Side-chain swaps in a minibinder against TsaE

The target was TsaE from Cellvibrionales, a protein involved in making the tRNA modification threonylcarbamoyladenosine. Its site combined strands, loops and a helical stretch, with hydrophobic patches bordered by charged residues.

Target sequence: MAQANTEAQLAITLDGEQQMVDFGVNLASAIDKIKSPLLILLNGDLGAGKTTISRGILQGLGHHGPVKSPTYTLVEPYKLDLGKIFHFDLYRLIDPEELEHIGFSDYLSEAVLCIIEWPENGGSYIPQPDITIDISLYQSGRKVTLDSQTDLGKKCIYQVQQK

Starting 92-residue binder: PPLPADLTPAQRREFRRENREFRRRARRLARRLARLGIDEAAGYEAILDEYLAVIDEVEAMQAEGGEVDEPTKSALRSARVQLIRLQMRAFD

The two are predicted to dock like this:
């Protein structure tokens, strides 16, 4: 059974901020149907749209109000109908050991969803995600690629594709 | 991620804008803590000012290509833990 957990991938092109938000809302609908805790990593350069997708996800899960990336405090909490959600931004992380001092593993264990921007700065403290989202510039818009190697992440990606 | 010395002028202007916005949000949080009667609210602005000063020091060290020294890292960790704890209390 060496190939039982092959990866799943979805690639789409999005043009403009509203399409990025709408994609986040669609992803939120899929997340809500999974009913299990999920870890999502967001990769992309400064200005690629990581926070824009994060906003769409949080709005789709019922958040009202602004969504800003927590670059200074590393974490922003949300309590929505689904449960506790943490949005991380590790851009200003000095070294991965800082995650231990803020209780990062406790947030992961409490959350029904964690969204992490700049996850490479967390080193080995970042466990295997359910979904990795890569955002790159493409013509006048963005190419957004979702990848997963877990059963939950694969199910979530399949749910996104059913819309 | 880009180091402070690698930021373009436009990216640095945007980071300065984000700094101002963070400070406004943090002051709104301090007022919310005070309305909730949370004792630590009186010290929140001082903790925020200390944190921003430490961030400036970290960025200066990194901009010169140097490593951040351990006393500065320790100050950063301490201020972050305090701010996060207060944020979580206000959230609850």
């Amino acid at each position: 059974m060496a190939q039982a957990n092959t990866e799943a991938q979805l690639a789409i092109t999005l043009d403009g901020e509203q399409q990025m938000v709408d994609f986040g809302v669609n992803l939120a609908s899929a997340i809500d149907k999974i009913k299990s805790p999920l870890l999502i990593l967001l990769n992309g350069d400064l200005g690629a749209g990581k926070t824009t997708i994060s906003r769409g996800i949080l709005q789709g899960l019922g958040h009202h109000g602004p969504v800003k990336s927590p670059t200074y405090t590393l974490v922003e909490p949300y309590k929505l109908d689904l449960g506790k959600i943490f949005h991380f931004d590790l851009y200003r992380l000095i070294d991965p050991e800082e995650l231990e001092h803020i209780g990062f593993s406790d947030y992961l264990s409490e959350a029904v969803l964690c969204i992490i921007e700049w996850p490479e700065n967390g080193g080995s403290y970042i466990p295997q995600p359910d979904i990795t989202i890569d955002i790159s510039l493409y013509q006048s818009g963005r190419k957004v690629t979702l990848d997963s190697q877990t059963d939950l992440g694969k199910k979530c990606i399949y749910q996104v594709q059913q819309k | 991620p880009p180091l402070p010395a690698d930021l373009t002028p436009a990216q640095r202007r945007e980071f300065r804008r984000e700094n101002r916005e963070f400070r406004r949000r943090a002051r709104r949080l301090a007022r919310r803590l005070a309305r909730l009667g949370i004792d630590e609210a009186a010290g929140y602005e001082a903790i925020l000012d200390e944190y921003l000063a430490v961030i400036d020091e970290v960025e200066a060290m990194q901009a010169e290509g140097g490593e951040v020294d351990e006393p500065t890292k320790s100050a950063l960790r301490s201020a972050r833990v305090q701010l996060i704890r207060l944020q979580m209390r206000a959230f609850d």

All structures and changes in binding were computed, and none was checked by experiment.

At the start, the binder's third helix lay across target Val75, Pro77, Ile94, Glu98 and Ile102. Its first two helices reached target Tyr72, and its N-terminal loop rested on target Tyr91. Each step was made on, and compared with, the best design so far, called the template.

1. Glutamate in place of Leu52, in binder helix 2, gave a poorer predicted binder. Neither side chain held a steady target contact, but binder Phe22 came off target Tyr72, among other shifts. The charge may have disturbed local packing.

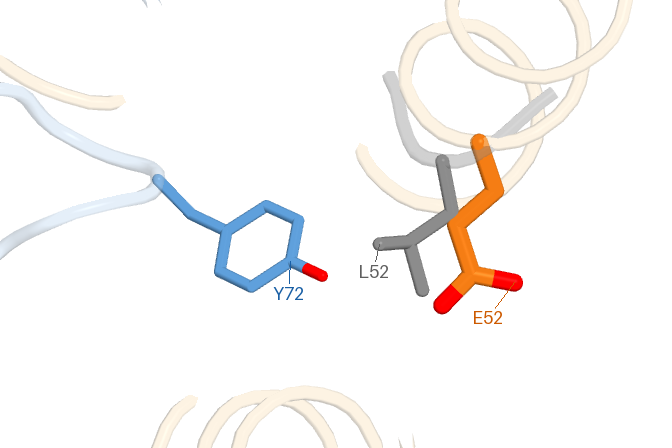
Glutamate in place of Leu52 near target Tyr72, with the old side chain gray, the new one orange and target residues blue. Only one of the repeated predictions is pictured each time, with dashes for its possible hydrogen bonds; the discussion ignores those that don't recur across predictions.

2. With glutamine in place of Pro1, computed binding went down. The terminal proline had nestled against target Tyr91, Trp118, Glu120 and Asn121. Glutamine made only a backbone hydrogen bond to target Leu93, apparently a poor trade for a ring resting on aromatic side chains.

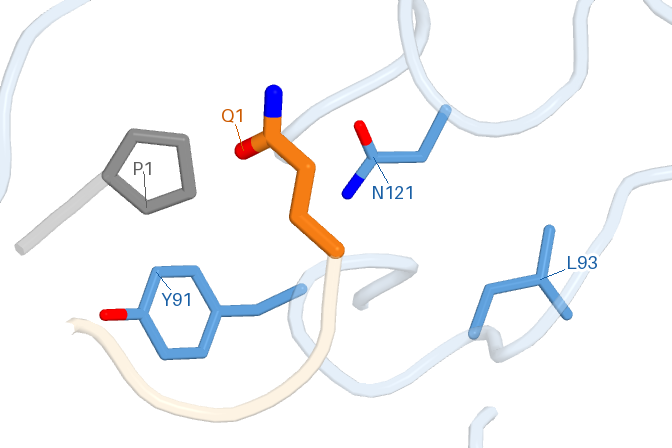
Glutamine in place of Pro1, with the old binder overlaid on the new pose, beside target Tyr91, Leu93 and Asn121.

3. Asparagine in place of Pro1, tryptophan in place of Phe22 and glutamine in place of Arg77 together underperformed in silico. Position 1 lost its contacts, and the bulkier ring in helix 1 left target Tyr72 and Thr73. In helix 3, neutral glutamine still touched target Glu98 but could not keep the salt bridge to target Asp95. Any of these losses could have mattered.

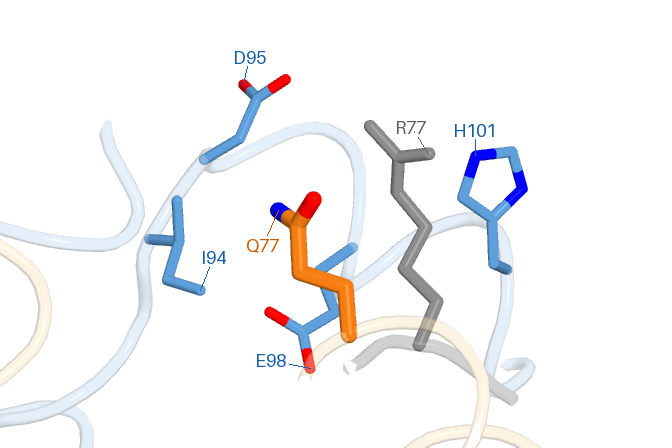
Glutamine in place of Arg77, with target Ile94, Asp95, Glu98 and His101.

4. A design with lysine in place of Arg25, valine in place of Ile55 and isoleucine in place of Leu76, one swap per helix, was predicted to bind more weakly. Lysine traded contact with target Lys68 for a salt bridge to target Glu76, valine lost a glancing touch on target Tyr72, and isoleucine stayed against target Ile94. These modest changes did not clearly explain the drop.

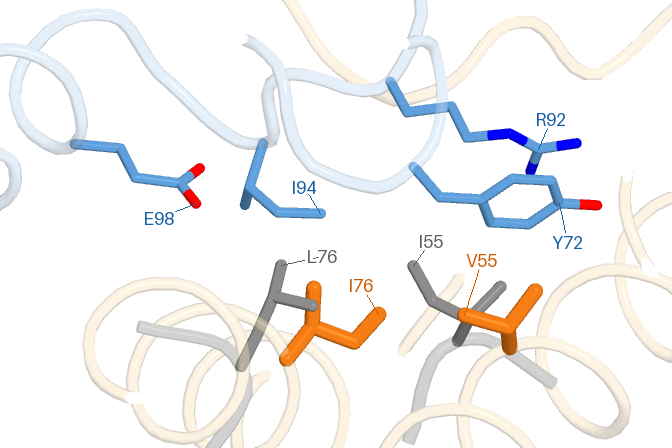
Isoleucine in place of Leu76 and valine in place of Ile55, with target Tyr72, Arg92, Ile94 and Glu98.

5. Asparagine in place of Leu76, alanine in place of Arg80 and methionine in place of Phe91, all in helix 3, made a far poorer predicted binder. The complex could no longer be modelled reliably. Leucine had covered target Ile94, and phenylalanine target Pro77, Tyr78 and Lys79. Arginine had paired with target Glu98 and hydrogen-bonded to the backbone of target Arg92. Alanine could do neither, making that swap a plausible but unproven cause.

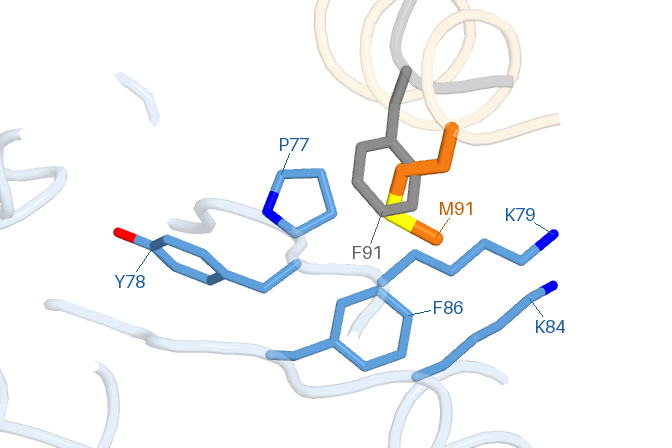
Methionine in place of Phe91, with target Pro77, Tyr78, Lys79 and Phe86.

6. Computed binding went down sharply with isoleucine in place of Phe15, lysine in place of Ile84 and serine in place of Phe91. Again, no trustworthy pose emerged. Binder Ile84 had sat among target Thr73, Val75 and Ile102, where burying a charge would probably be costly. The rings that met target Tyr91 and Pro77 were also gone, so the blame could not be assigned.

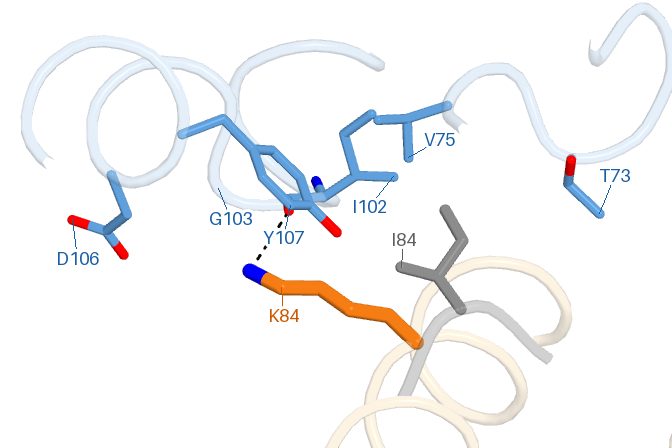
Lysine in place of Ile84, with target Thr73, Val75, Ile102 and Tyr107.

7. The combination of methionine in place of Phe22, valine in place of Arg25 and aspartate in place of Glu59 was predicted to bind worse. Aspartate preserved the salt bridge to target Arg92. Methionine kept target Tyr72 but lost Thr73, valine fell short of target Lys68, and binder Glu21 lost its salt bridge to that lysine, suggesting a looser hold by helix 1.

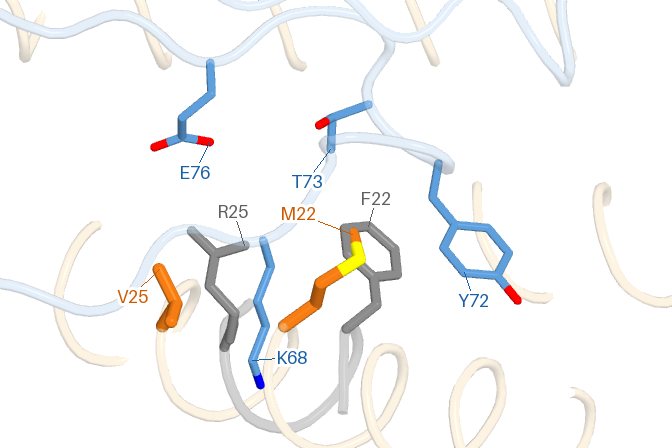
Methionine in place of Phe22 and valine in place of Arg25, with target Lys68, Tyr72, Thr73 and Glu76.

8. Glutamate in place of Pro2, arginine in place of Lys73 and lysine in place of Arg77 underperformed in silico. Lysine maintained the salt bridge to target Asp95. Likelier costs were the loss of proline's contacts with target Leu46 and Tyr91, and the new arginine's merely grazing target Ile94.

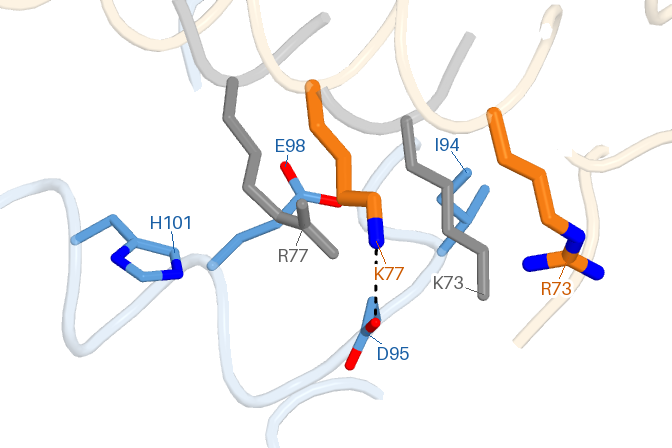
Lysine in place of Arg77 and arginine in place of Lys73, with target Ile94, Asp95 and Glu98.

9. With glutamate in place of Gln62, in helix 2, the design was predicted to bind much more weakly. Glutamine had only brushed target Ile94, whereas glutamate formed a salt bridge with target Arg92. Binder Pro1 also left target Trp118, but the contacts did not account for so large a drop. An added salt bridge was no guarantee of improvement.

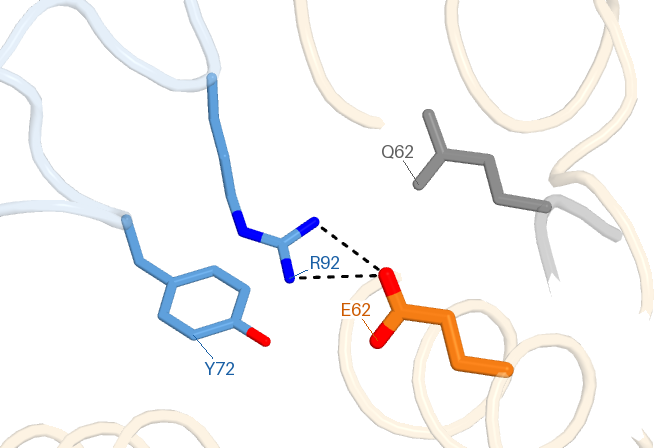
Glutamate in place of Gln62, with the old binder overlaid on the new pose, beside target Tyr72 and Arg92.

10. Serine in place of Leu3, in the N-terminal loop, gave a better predicted binder. Neither residue held a lasting target contact, so the interface offered no explanation, though a small polar residue may have suited the loop. This design replaced the starting one as the template.

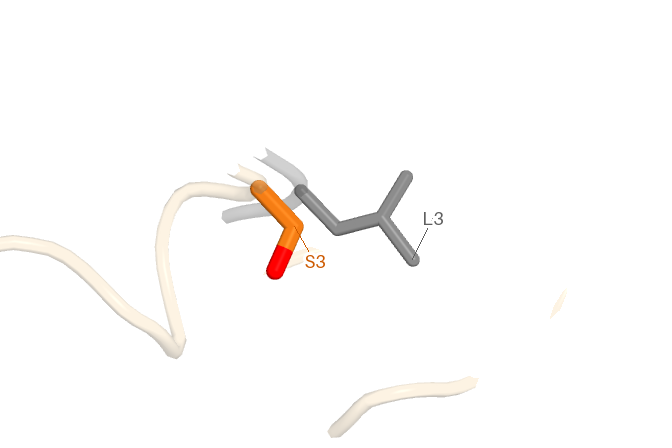
Serine in place of Leu3, with no target residue close enough to show.

11. Lysine in place of Leu52 sent computed binding far down. Neither side chain engaged the target steadily. Elsewhere, binder Gln87 gained a hydrogen bond to target Glu76 and binder Pro2 left target Leu46. As in step 1, a charge here may have acted indirectly. The template kept its leucine.

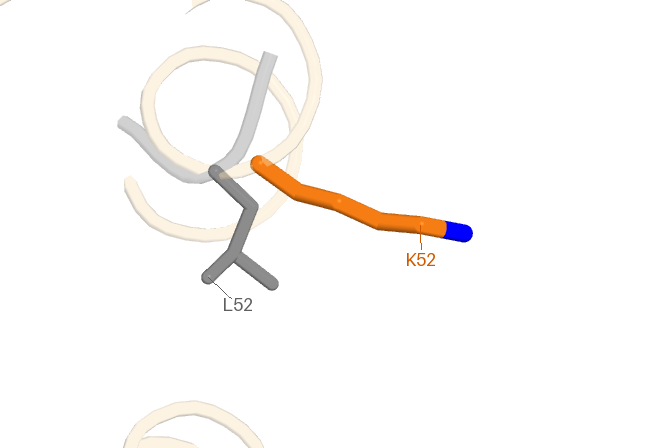
Lysine in place of Leu52, with no target residue within drawing range.

12. Tyrosine in place of Phe91 left computed binding about the same. The ring still lay on target Pro77, though no longer on Tyr78 or Lys79, hinting that contact with the proline was the useful part. The swap was not kept.

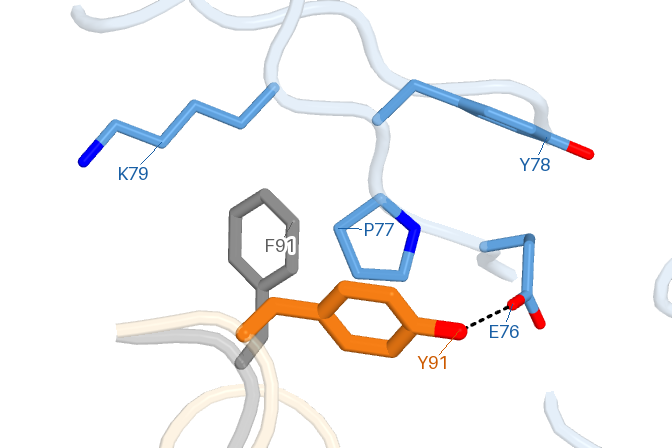
Tyrosine in place of Phe91, with target Glu76, Pro77, Tyr78 and Lys79.

13. Arginine in place of Glu14, isoleucine in place of Val68 and tyrosine in place of Val81 outperformed the template in silico. The first two positions, in helix 1 and a loop, had no steady target contact before or after. In helix 3, tyrosine only skimmed target His101 and Ile102, where valine had packed. The contacts left the gain unexplained, and all three swaps were carried forward.

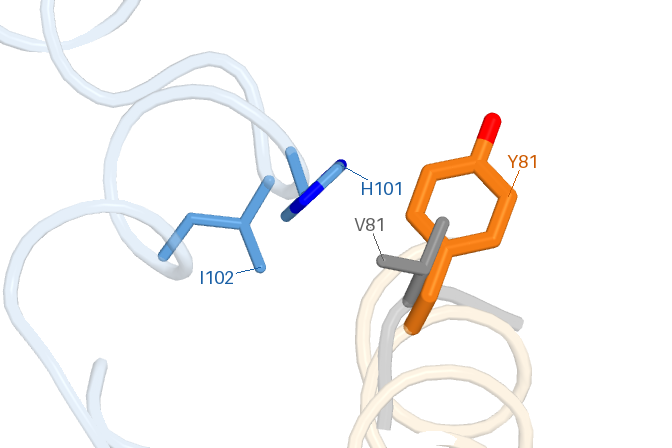
Tyrosine in place of Val81, with target His101 and Ile102.

14. Isoleucine in place of Phe22 produced a much poorer predicted binder and was dropped. It reached target Tyr72 but not Thr73, and the binder's N-terminal contacts rearranged. Tryptophan and methionine had also lost that threonine, suggesting that phenylalanine's size and flat shape fitted best.

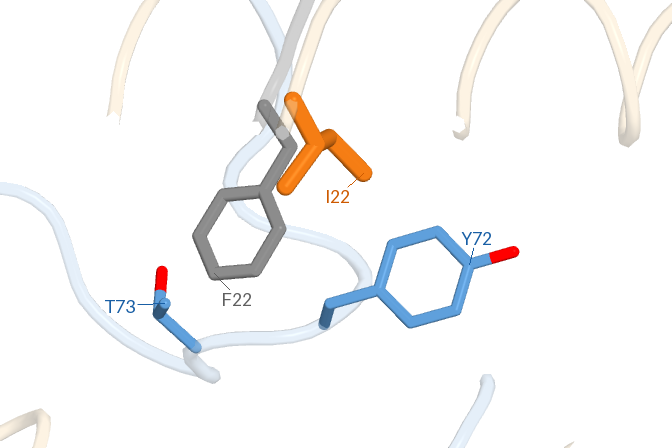
Isoleucine in place of Phe22, with target Tyr72 and Thr73.

15. With lysine in place of Leu52, the design was predicted to bind more tightly, and the swap was kept. In this template, unlike in step 11, the leucine already lay against target Tyr72. Lysine retained that contact, binder Ile55 and Asp56 joined it, and Asp56 hydrogen-bonded to the tyrosine, while binder Pro1 left target Tyr91, Trp118 and Glu120. The swaps of step 13 had perhaps changed how helix 2 sat, letting lysine's long hydrocarbon stem rest on the ring.

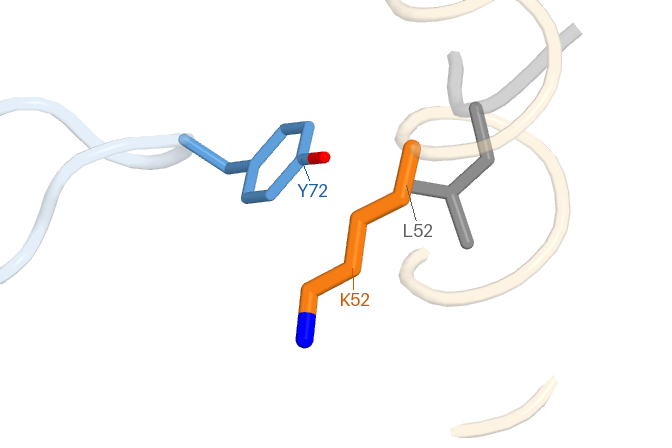
Lysine in place of Leu52, with target Tyr72.

The best design came from step 15 and was predicted to bind far better than the start. It carried Ser3, Arg14, Lys52, Ile68 and Tyr81.

Final sequence: PPSPADLTPAQRRRFRRENREFRRRARRLARRLARLGIDEAAGYEAILDEYKAVIDEVEAMQAEGGEIDEPTKSALRSARYQLIRLQMRAFD

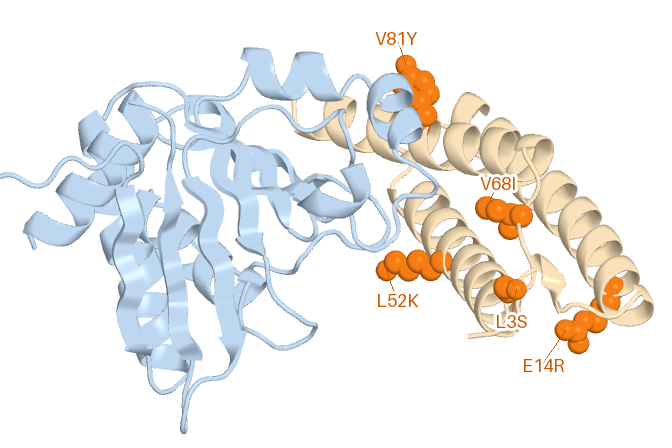
The whole final complex, with the target pale blue, the binder pale orange and side chains that differ from the start as orange spheres.

The predictions favored an interface carried mainly by binder helix 3, although few of its positions were varied alone. Hydrophobic side chains suited binder Leu76 against target Ile94, and binder Ile84 and Met88 around target Val75. An aromatic ring at binder position 91 covered target Pro77, and binder Tyr81 finally settled against target His101 and Ile102. Binder Arg77 and Arg80 supplied positive charges for target Asp95 and Glu98, while binder Arg80 and Gln87 hydrogen-bonded to the target backbone.

On helix 2, the predictions favored binder Lys52, Ile55 and Asp56 around target Tyr72, with binder Glu59 paired to target Arg92. They also favored keeping binder Phe22 and, less certainly, the N-terminal prolines, although these were absent from the final interface. They disfavored glutamate at binder position 62, and combinations that removed Arg80 or put a charge at position 84. Lysine at position 52 helped only in the template where that position already met target Tyr72.